Designing a minibinder for a bacterial response regulator

The site on this bacterial two-component response regulator is mostly helical and poses a mixed chemical problem. Exposed valines, isoleucine, leucine and methionine lie beside charged and polar side chains, so a binder must cover greasy surface without stranding the groups that prefer water.

Target sequence: MKKILCVDDEPGILKVVEVVFQLEGFEVHTALSGYEMFEKLQSLTPDIILLDVLMPGMDGFEVCQKLKAEKETEKIPVVMFSVRCDIKDVERATQAGACRHIPKPVGMDNLVQQIKEVLKEMEQES

Starting binder, 63 residues: MSLKEIIYYLYKNFSHVPEFRKILKNAKDLFELFEGDPSYESYLDYIVRKLIRALKRAGLPIN

Predicted structure:
């Protein structure tokens, strides 16, 4: 069973993605901030992180940069899921180390498909 | 039958099945928070369709 950690400061979005990914057979974990995410990572090793950009305090670009700067977490694929999806945002996400940048709103079929594709790619690289 | 009526039916009839208890509770709670919000309508519809499919795959009788 694959573990997904969803990080977003909007509880409604977290509830949606929690239900969606539970139905797709994932073990789902959530965090309302980058700070809460890092606390959970002390005892959890997710297979993939779904990460919002627009969060107070530590935004998603900074969160992703910190994840990729630490040996314990640098291998975890990060997928950005954000209303900020212009060309500069996509470039910044890539430079921070994200492997996907998915716009909000998006159809949940597309989101689920892209998460599964990333996980398949990671298995092929191992 | 509305999406709300469908989720309440599923919750009422199948929330005792251990494998579905948590997901049905979460889905019901989500519908209570966001029913009538057009920005969530496609998400709610997706959830109901997947729930029905999962329950049918488990052999549970759905009307």
């Amino acid at each position: 069973m694959k573990k997904i950690l969803c990080v977003d400061d909007e509880p409604g979005i977290l509830k949606v993605v929690e239900v969606v990914f539970q139905l797709e057979g994932f073990e789902v974990h959530t965090a309302l901030s980058g700070y809460e995410m890092f606390e959970k990572l002390q005892s959890l090793t997710p297979d993939i992180i779904l990460l919002d950009v627009l969060m107070p305090g530590m935004d998603g670009f900074e969160v992703c940069q910190k994840l990729k700067a630490e040996k314990e977490t640098e291998k975890i694929p990060v997928v950005m899921f954000s209303v900020r999806c212009d060309i500069k945002d996509v470039e910044r996400a890539t430079q921070a180390g994200a492997c996907r940048h998915i716009p909000k709103p998006v159809g949940m079929d597309n989101l689920v498909q892209q998460i599964k594709e990333v996980l398949k790619e990671m298995e092929q690289e191992s | 039958m509305s999406l709300k009526e469908i989720i309440y039916y599923l919750y009422k009839n199948f929330s005792h099945v251990p494998e579905f208890r948590k997901i049905l509770k979460n889905a019901k709670d989500l519908f209570e928070l966001f029913e009538g919000d057009p920005s969530y309508e496609s998400y709610l519809d997706y959830i109901v369709r997947k729930l029905i499919r999962a329950l049918k795959r488990a052999g549970l009788p759905i009307n």

All structures and effects here come from computation, not experiment. The binder meets the target with its second and third helices. Every edit is to the binder, and each variant is built from and compared with the incumbent, the best design so far.

1. Is Y43D affinity-enhancing, affinity-reducing or neutral? Prediction: neutral. Y43, on the third helix, lies against target V16 and M108, and the smaller, charged aspartate still reaches both. The aromatic ring seems dispensable in this setting, but removing it gains nothing, so the starting design remains the incumbent.

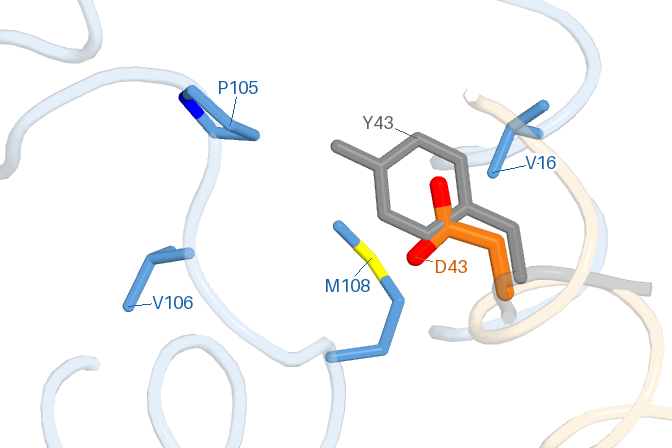
Y43D is shown near target V16, P105, V106 and M108, with the old side chain gray, the new one orange and target residues blue. Dashes in these pictures mark polar contacts in a single prediction; the discussion ignores those that don't recur across predictions.

2. Does I47L leave binding unchanged? Prediction: yes, essentially. Isoleucine on the third helix covers target V19 and V20, while leucine keeps only V19. Binder Y40 and Y43 pick up target I13, and S42 meets target P105, but binder I23 and N26 lose contacts around target Q22. The gains and losses may cancel, and I47 stays.

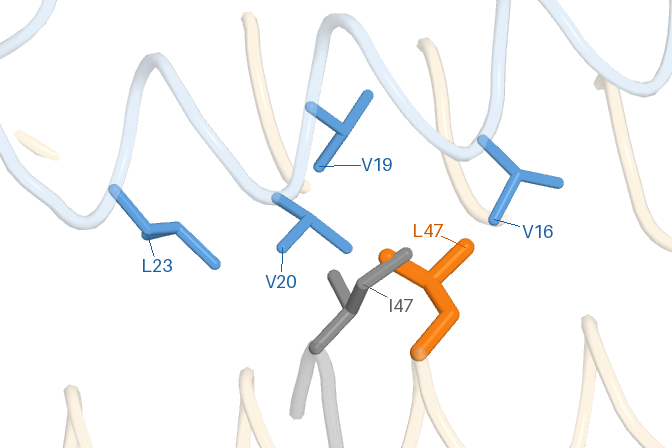
I47L is shown with target V16, V19, V20 and L23.

3. What is expected of A27R with Y46F? Prediction: binding is likely much impaired, with no reliable pose. A27, on the second helix, only grazes target V19. Y46, on the third, rests on target V20, M108 and D109 and hydrogen-bonds to E24. Arginine may crowd a hydrophobic spot, and phenylalanine lacks the hydroxyl for that bond, but their effects cannot be separated. Neither is kept.

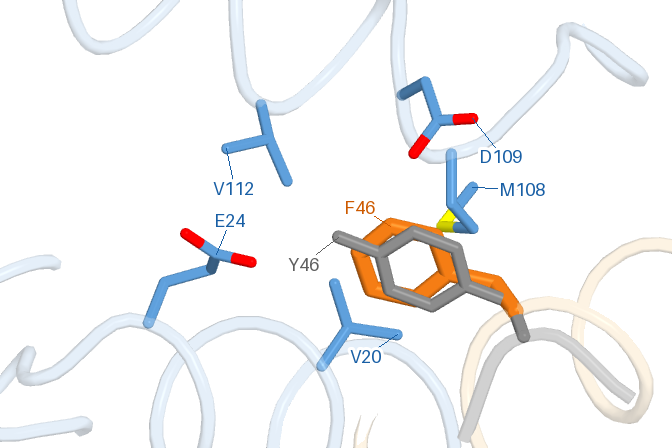
Y46F is shown with target V20, E24, M108, D109 and V112.

4. How should S42P be classified? Prediction: neutral. Neither serine nor proline makes steady target contact here. Proline often disrupts helices, but this position is early in the third helix, where it is probably easier to accommodate. The incumbent stands.

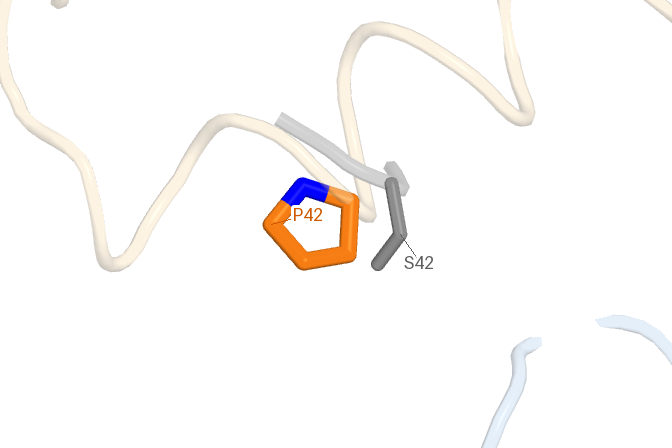
S42P is shown with no target residue close enough to draw.

5. Does K22Y with I47D leave binding unchanged? Prediction: no, it drops sharply, and no dependable pose emerges. K22, on the second helix, merely brushes target Q22, whereas I47 covers target V19 and V20. Since leucine is tolerated at 47, burying a charge against those valines is a plausible cause, although the tyrosine may contribute. Both edits are discarded.

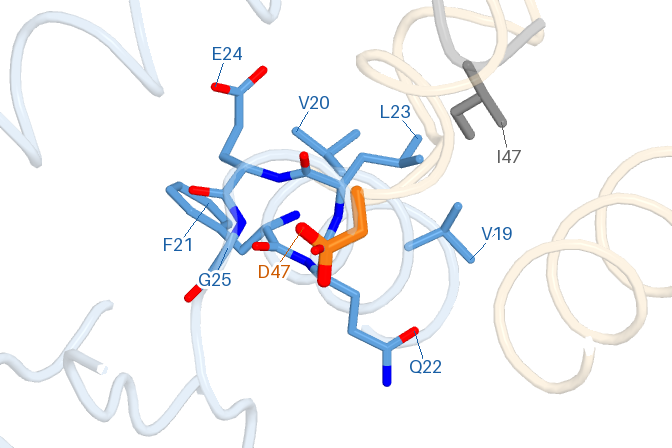
I47D is overlaid on the incumbent's pose near target V19, V20, L23 and E24.

6. How should F34L with L51V fare against the incumbent? Prediction: likely comparable. F34, on the second helix, sits against target G12, while leucine only skims G12 and V16. On the third helix, valine preserves L51's contact with target L23, and Y46 gains a hydrogen bond to target D109. Smaller hydrophobic residues appear acceptable here, but neither is adopted.

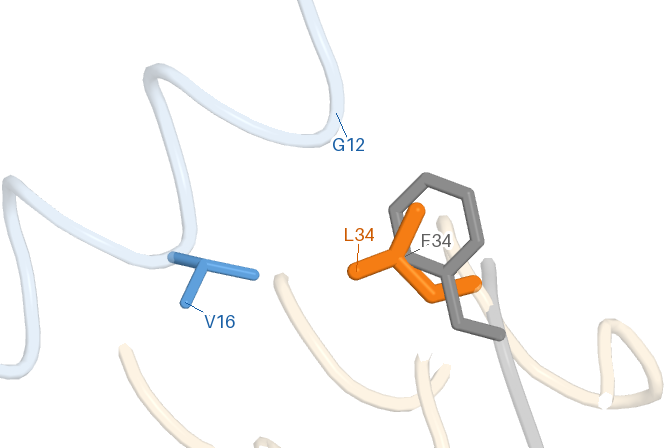
F34L is shown with target G12 and V16.

7. Which class fits K50R with R57E? Prediction: affinity-enhancing. K50, on the third helix, forms a salt bridge with target E24. Arginine keeps it, lies against target L23 and E24, and hydrogen-bonds to the L23 backbone. Its longer reach and extra donors could explain the gain. Position 57 makes no steady contact before or after, yet its charge reversal may also matter. This variant becomes the incumbent.

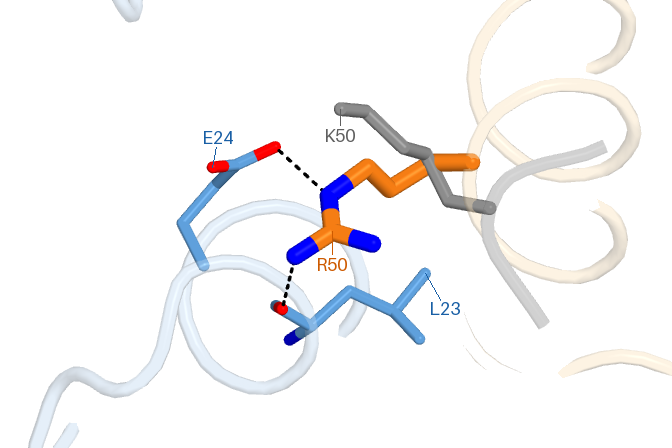
K50R is shown with target L23 and E24.

8. Does K25E leave binding unchanged? Prediction: no, it rises greatly. Neither residue at this second-helix position touches the target steadily. Neighboring N26 regains a hydrogen bond to target K15 that it has in the starting design, while binder I23 loses target V19 and R50 no longer lies against target E24. These shifts hardly explain so large a gain, though a more negative surface may suit target K15. K25E is carried forward.

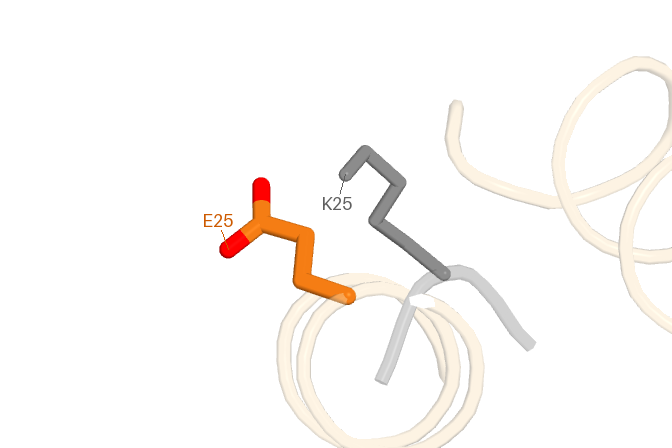
K25E is shown with no target residue near enough to draw.

9. What is expected of Y43D on this incumbent? Prediction: binding is likely much impaired. Aspartate again retains target V16 and M108. Binder Y40 loses target G12, while I23 and L30 gain target V19. The contacts do not clearly account for the drop, but the contrast with variant 1 suggests that an edit's effect depends on its background. Y43 stays.

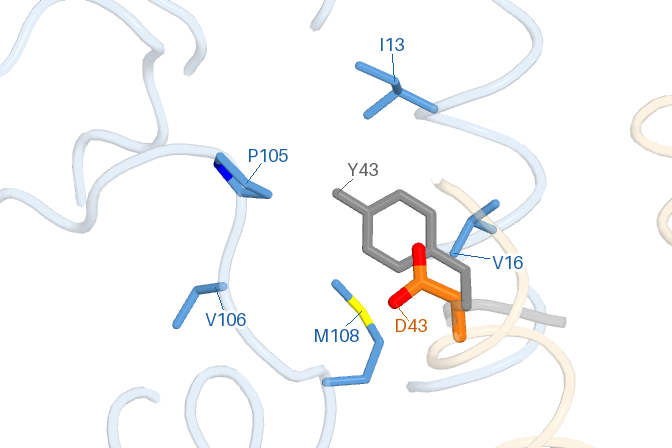
Y43D is shown with target I13, V16, P105, V106 and M108.

10. Is Y40S enhancing, reducing or neutral for affinity? Prediction: strongly affinity-reducing. Y40, on the third helix, spreads over target G12, I13 and V16 and hydrogen-bonds to the I13 backbone. Serine holds none of these contacts, presumably because it is too short. Binder R50 also loses its bond to the target backbone, and gains elsewhere, including a salt bridge from binder R49 to target D109, do not compensate. Y40 is retained.

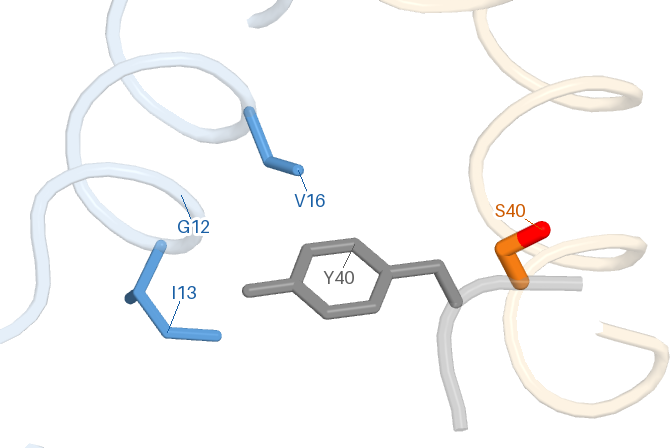
Y40S is shown with target G12, I13 and V16.

11. Does K22E with F34V leave binding unchanged? Prediction: no, it goes up. Where lysine only brushes target Q22, glutamate hydrogen-bonds to it, as suits a carboxylate facing an amide. Valine has much less contact with target G12 than F34 does, but adjacent binder L33 now meets target P11. Either edit could be responsible, and both enter the incumbent.

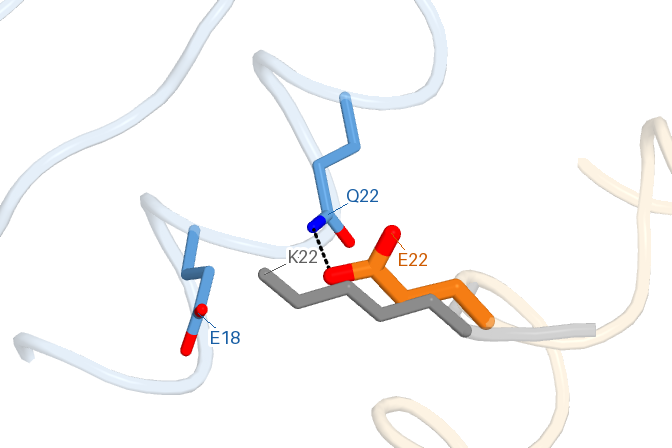
K22E is shown with target E18 and Q22.

12. How should Y43D with L44I compare? Prediction: likely comparable. Y43 now touches target I13, V16 and M108, and aspartate keeps only V16. Position 44 has no steady target contact with either side chain, while binder L33 gains target G12. The lost coverage seems to cost little, but neither edit is kept.

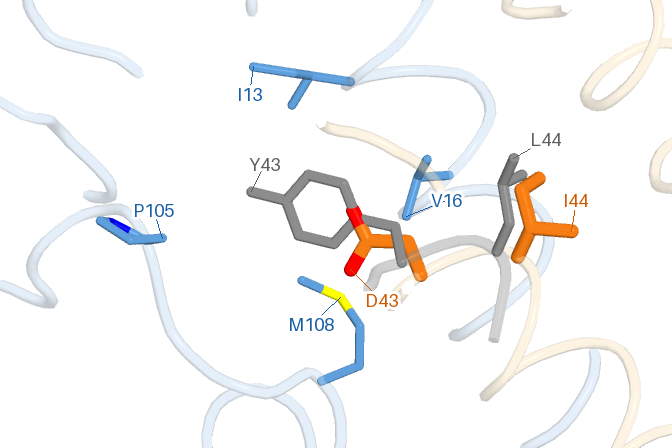
Y43D and L44I are shown with target I13, V16, P105 and M108.

13. How does Y43D alone classify on this incumbent? Prediction: neutral. Aspartate again holds only target V16. Binder E22 loses its bond to target Q22 and I47 loses target V16, while I23 gains target V19. The similar result suggests that L44I is not masking a penalty in variant 12. The incumbent stands.

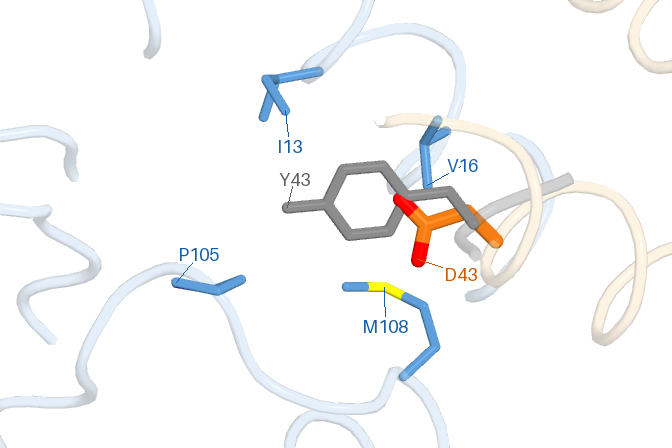
Y43D is shown with target I13, V16, P105 and M108.

14. Does I23L leave binding unchanged? Prediction: yes, roughly. On the second helix, isoleucine contacts target Q22 and L23, while leucine keeps only target L23. Binder E22 also loses its hydrogen bond, so that bond alone is unlikely to be decisive. Hydrophobic cover for target L23 may be enough here. I23 stays.

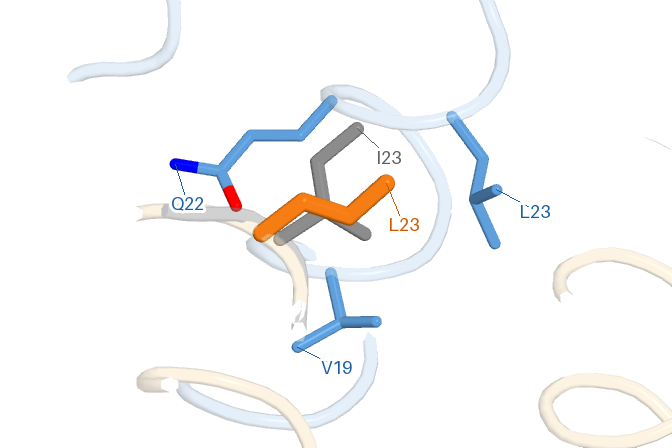
Binder edit I23L is shown with target V19, Q22 and L23.

15. What is expected of K12R with Y43D? Prediction: likely comparable binding. Position 12, on the first helix, keeps its positive charge and stays off the interface. Aspartate gives up target I13 and M108, with the surrounding shifts of variant 13, and binder N26 now rests against target K15. Nothing suggests that arginine adds anything, and neither edit is adopted.

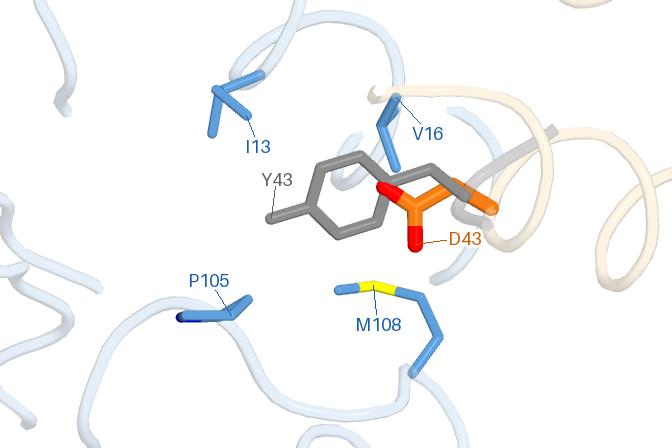
Y43D is shown beside target I13, V16, P105 and M108.

16. Which class fits L30Y? Prediction: strongly affinity-reducing. L30, on the second helix, fits against target K15 and V16, and tyrosine reaches G12 as well. However, binder L33 loses target P11, and Y40 loses both target G12 and its hydrogen bond to the I13 backbone. The larger ring probably displaces its neighbors, costing more than it adds. L30 stays.

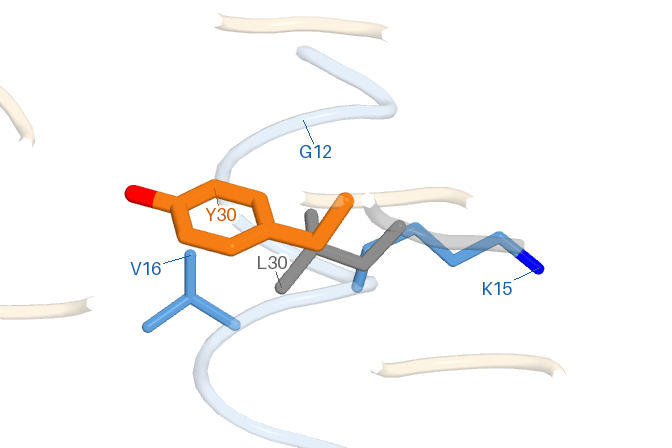
L30Y is shown with target G12, K15 and V16.

The best design is variant 11, which carries K22E, K25E, F34V, K50R and R57E. It has a confidently modelled interface and is predicted to bind far better than the start.

Final sequence: MSLKEIIYYLYKNFSHVPEFREILENAKDLFELVEGDPSYESYLDYIVRRLIRALKEAGLPIN

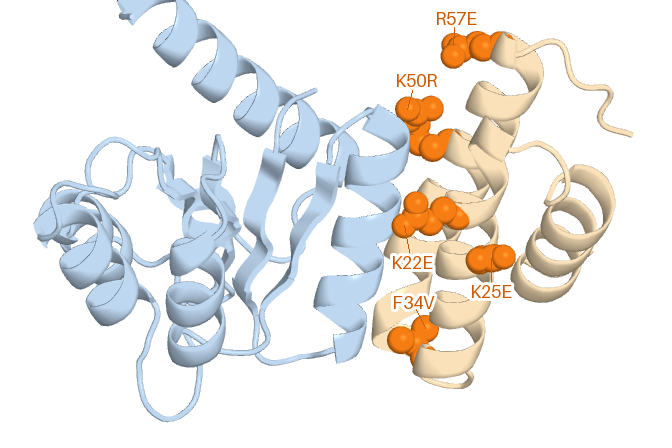
The final complex shows the target in pale blue, the binder in pale orange and side chains that differ from the start as orange spheres.

For this target, the predictions favor a hydrophobic core with polar partners at its rim. Binder position 40 is best served by tyrosine, which covers target G12, I13 and V16 and bonds to the backbone. Beside it, position 30 favors leucine over a bulky ring. Position 47 accepts isoleucine or leucine over the target valines, and aliphatic residues at 23 and 51 cover target L23. Y46 lies over target V20 and M108 and is prudent to keep, though it is never edited alone. Y43 is often replaceable, but aspartate never helps and is very costly in one background.

At the rim, the favored design sets R50 against target E24, N26 against target K15 and Q22, and E22 against target Q22. The benefits of R50 and E22 are seen only in paired edits, whereas glutamate at 25 helps by itself without steady contact. The predictions argue against serine at 40, tyrosine at 30 and, less certainly, charges facing the target valines from binder positions 27 or 47.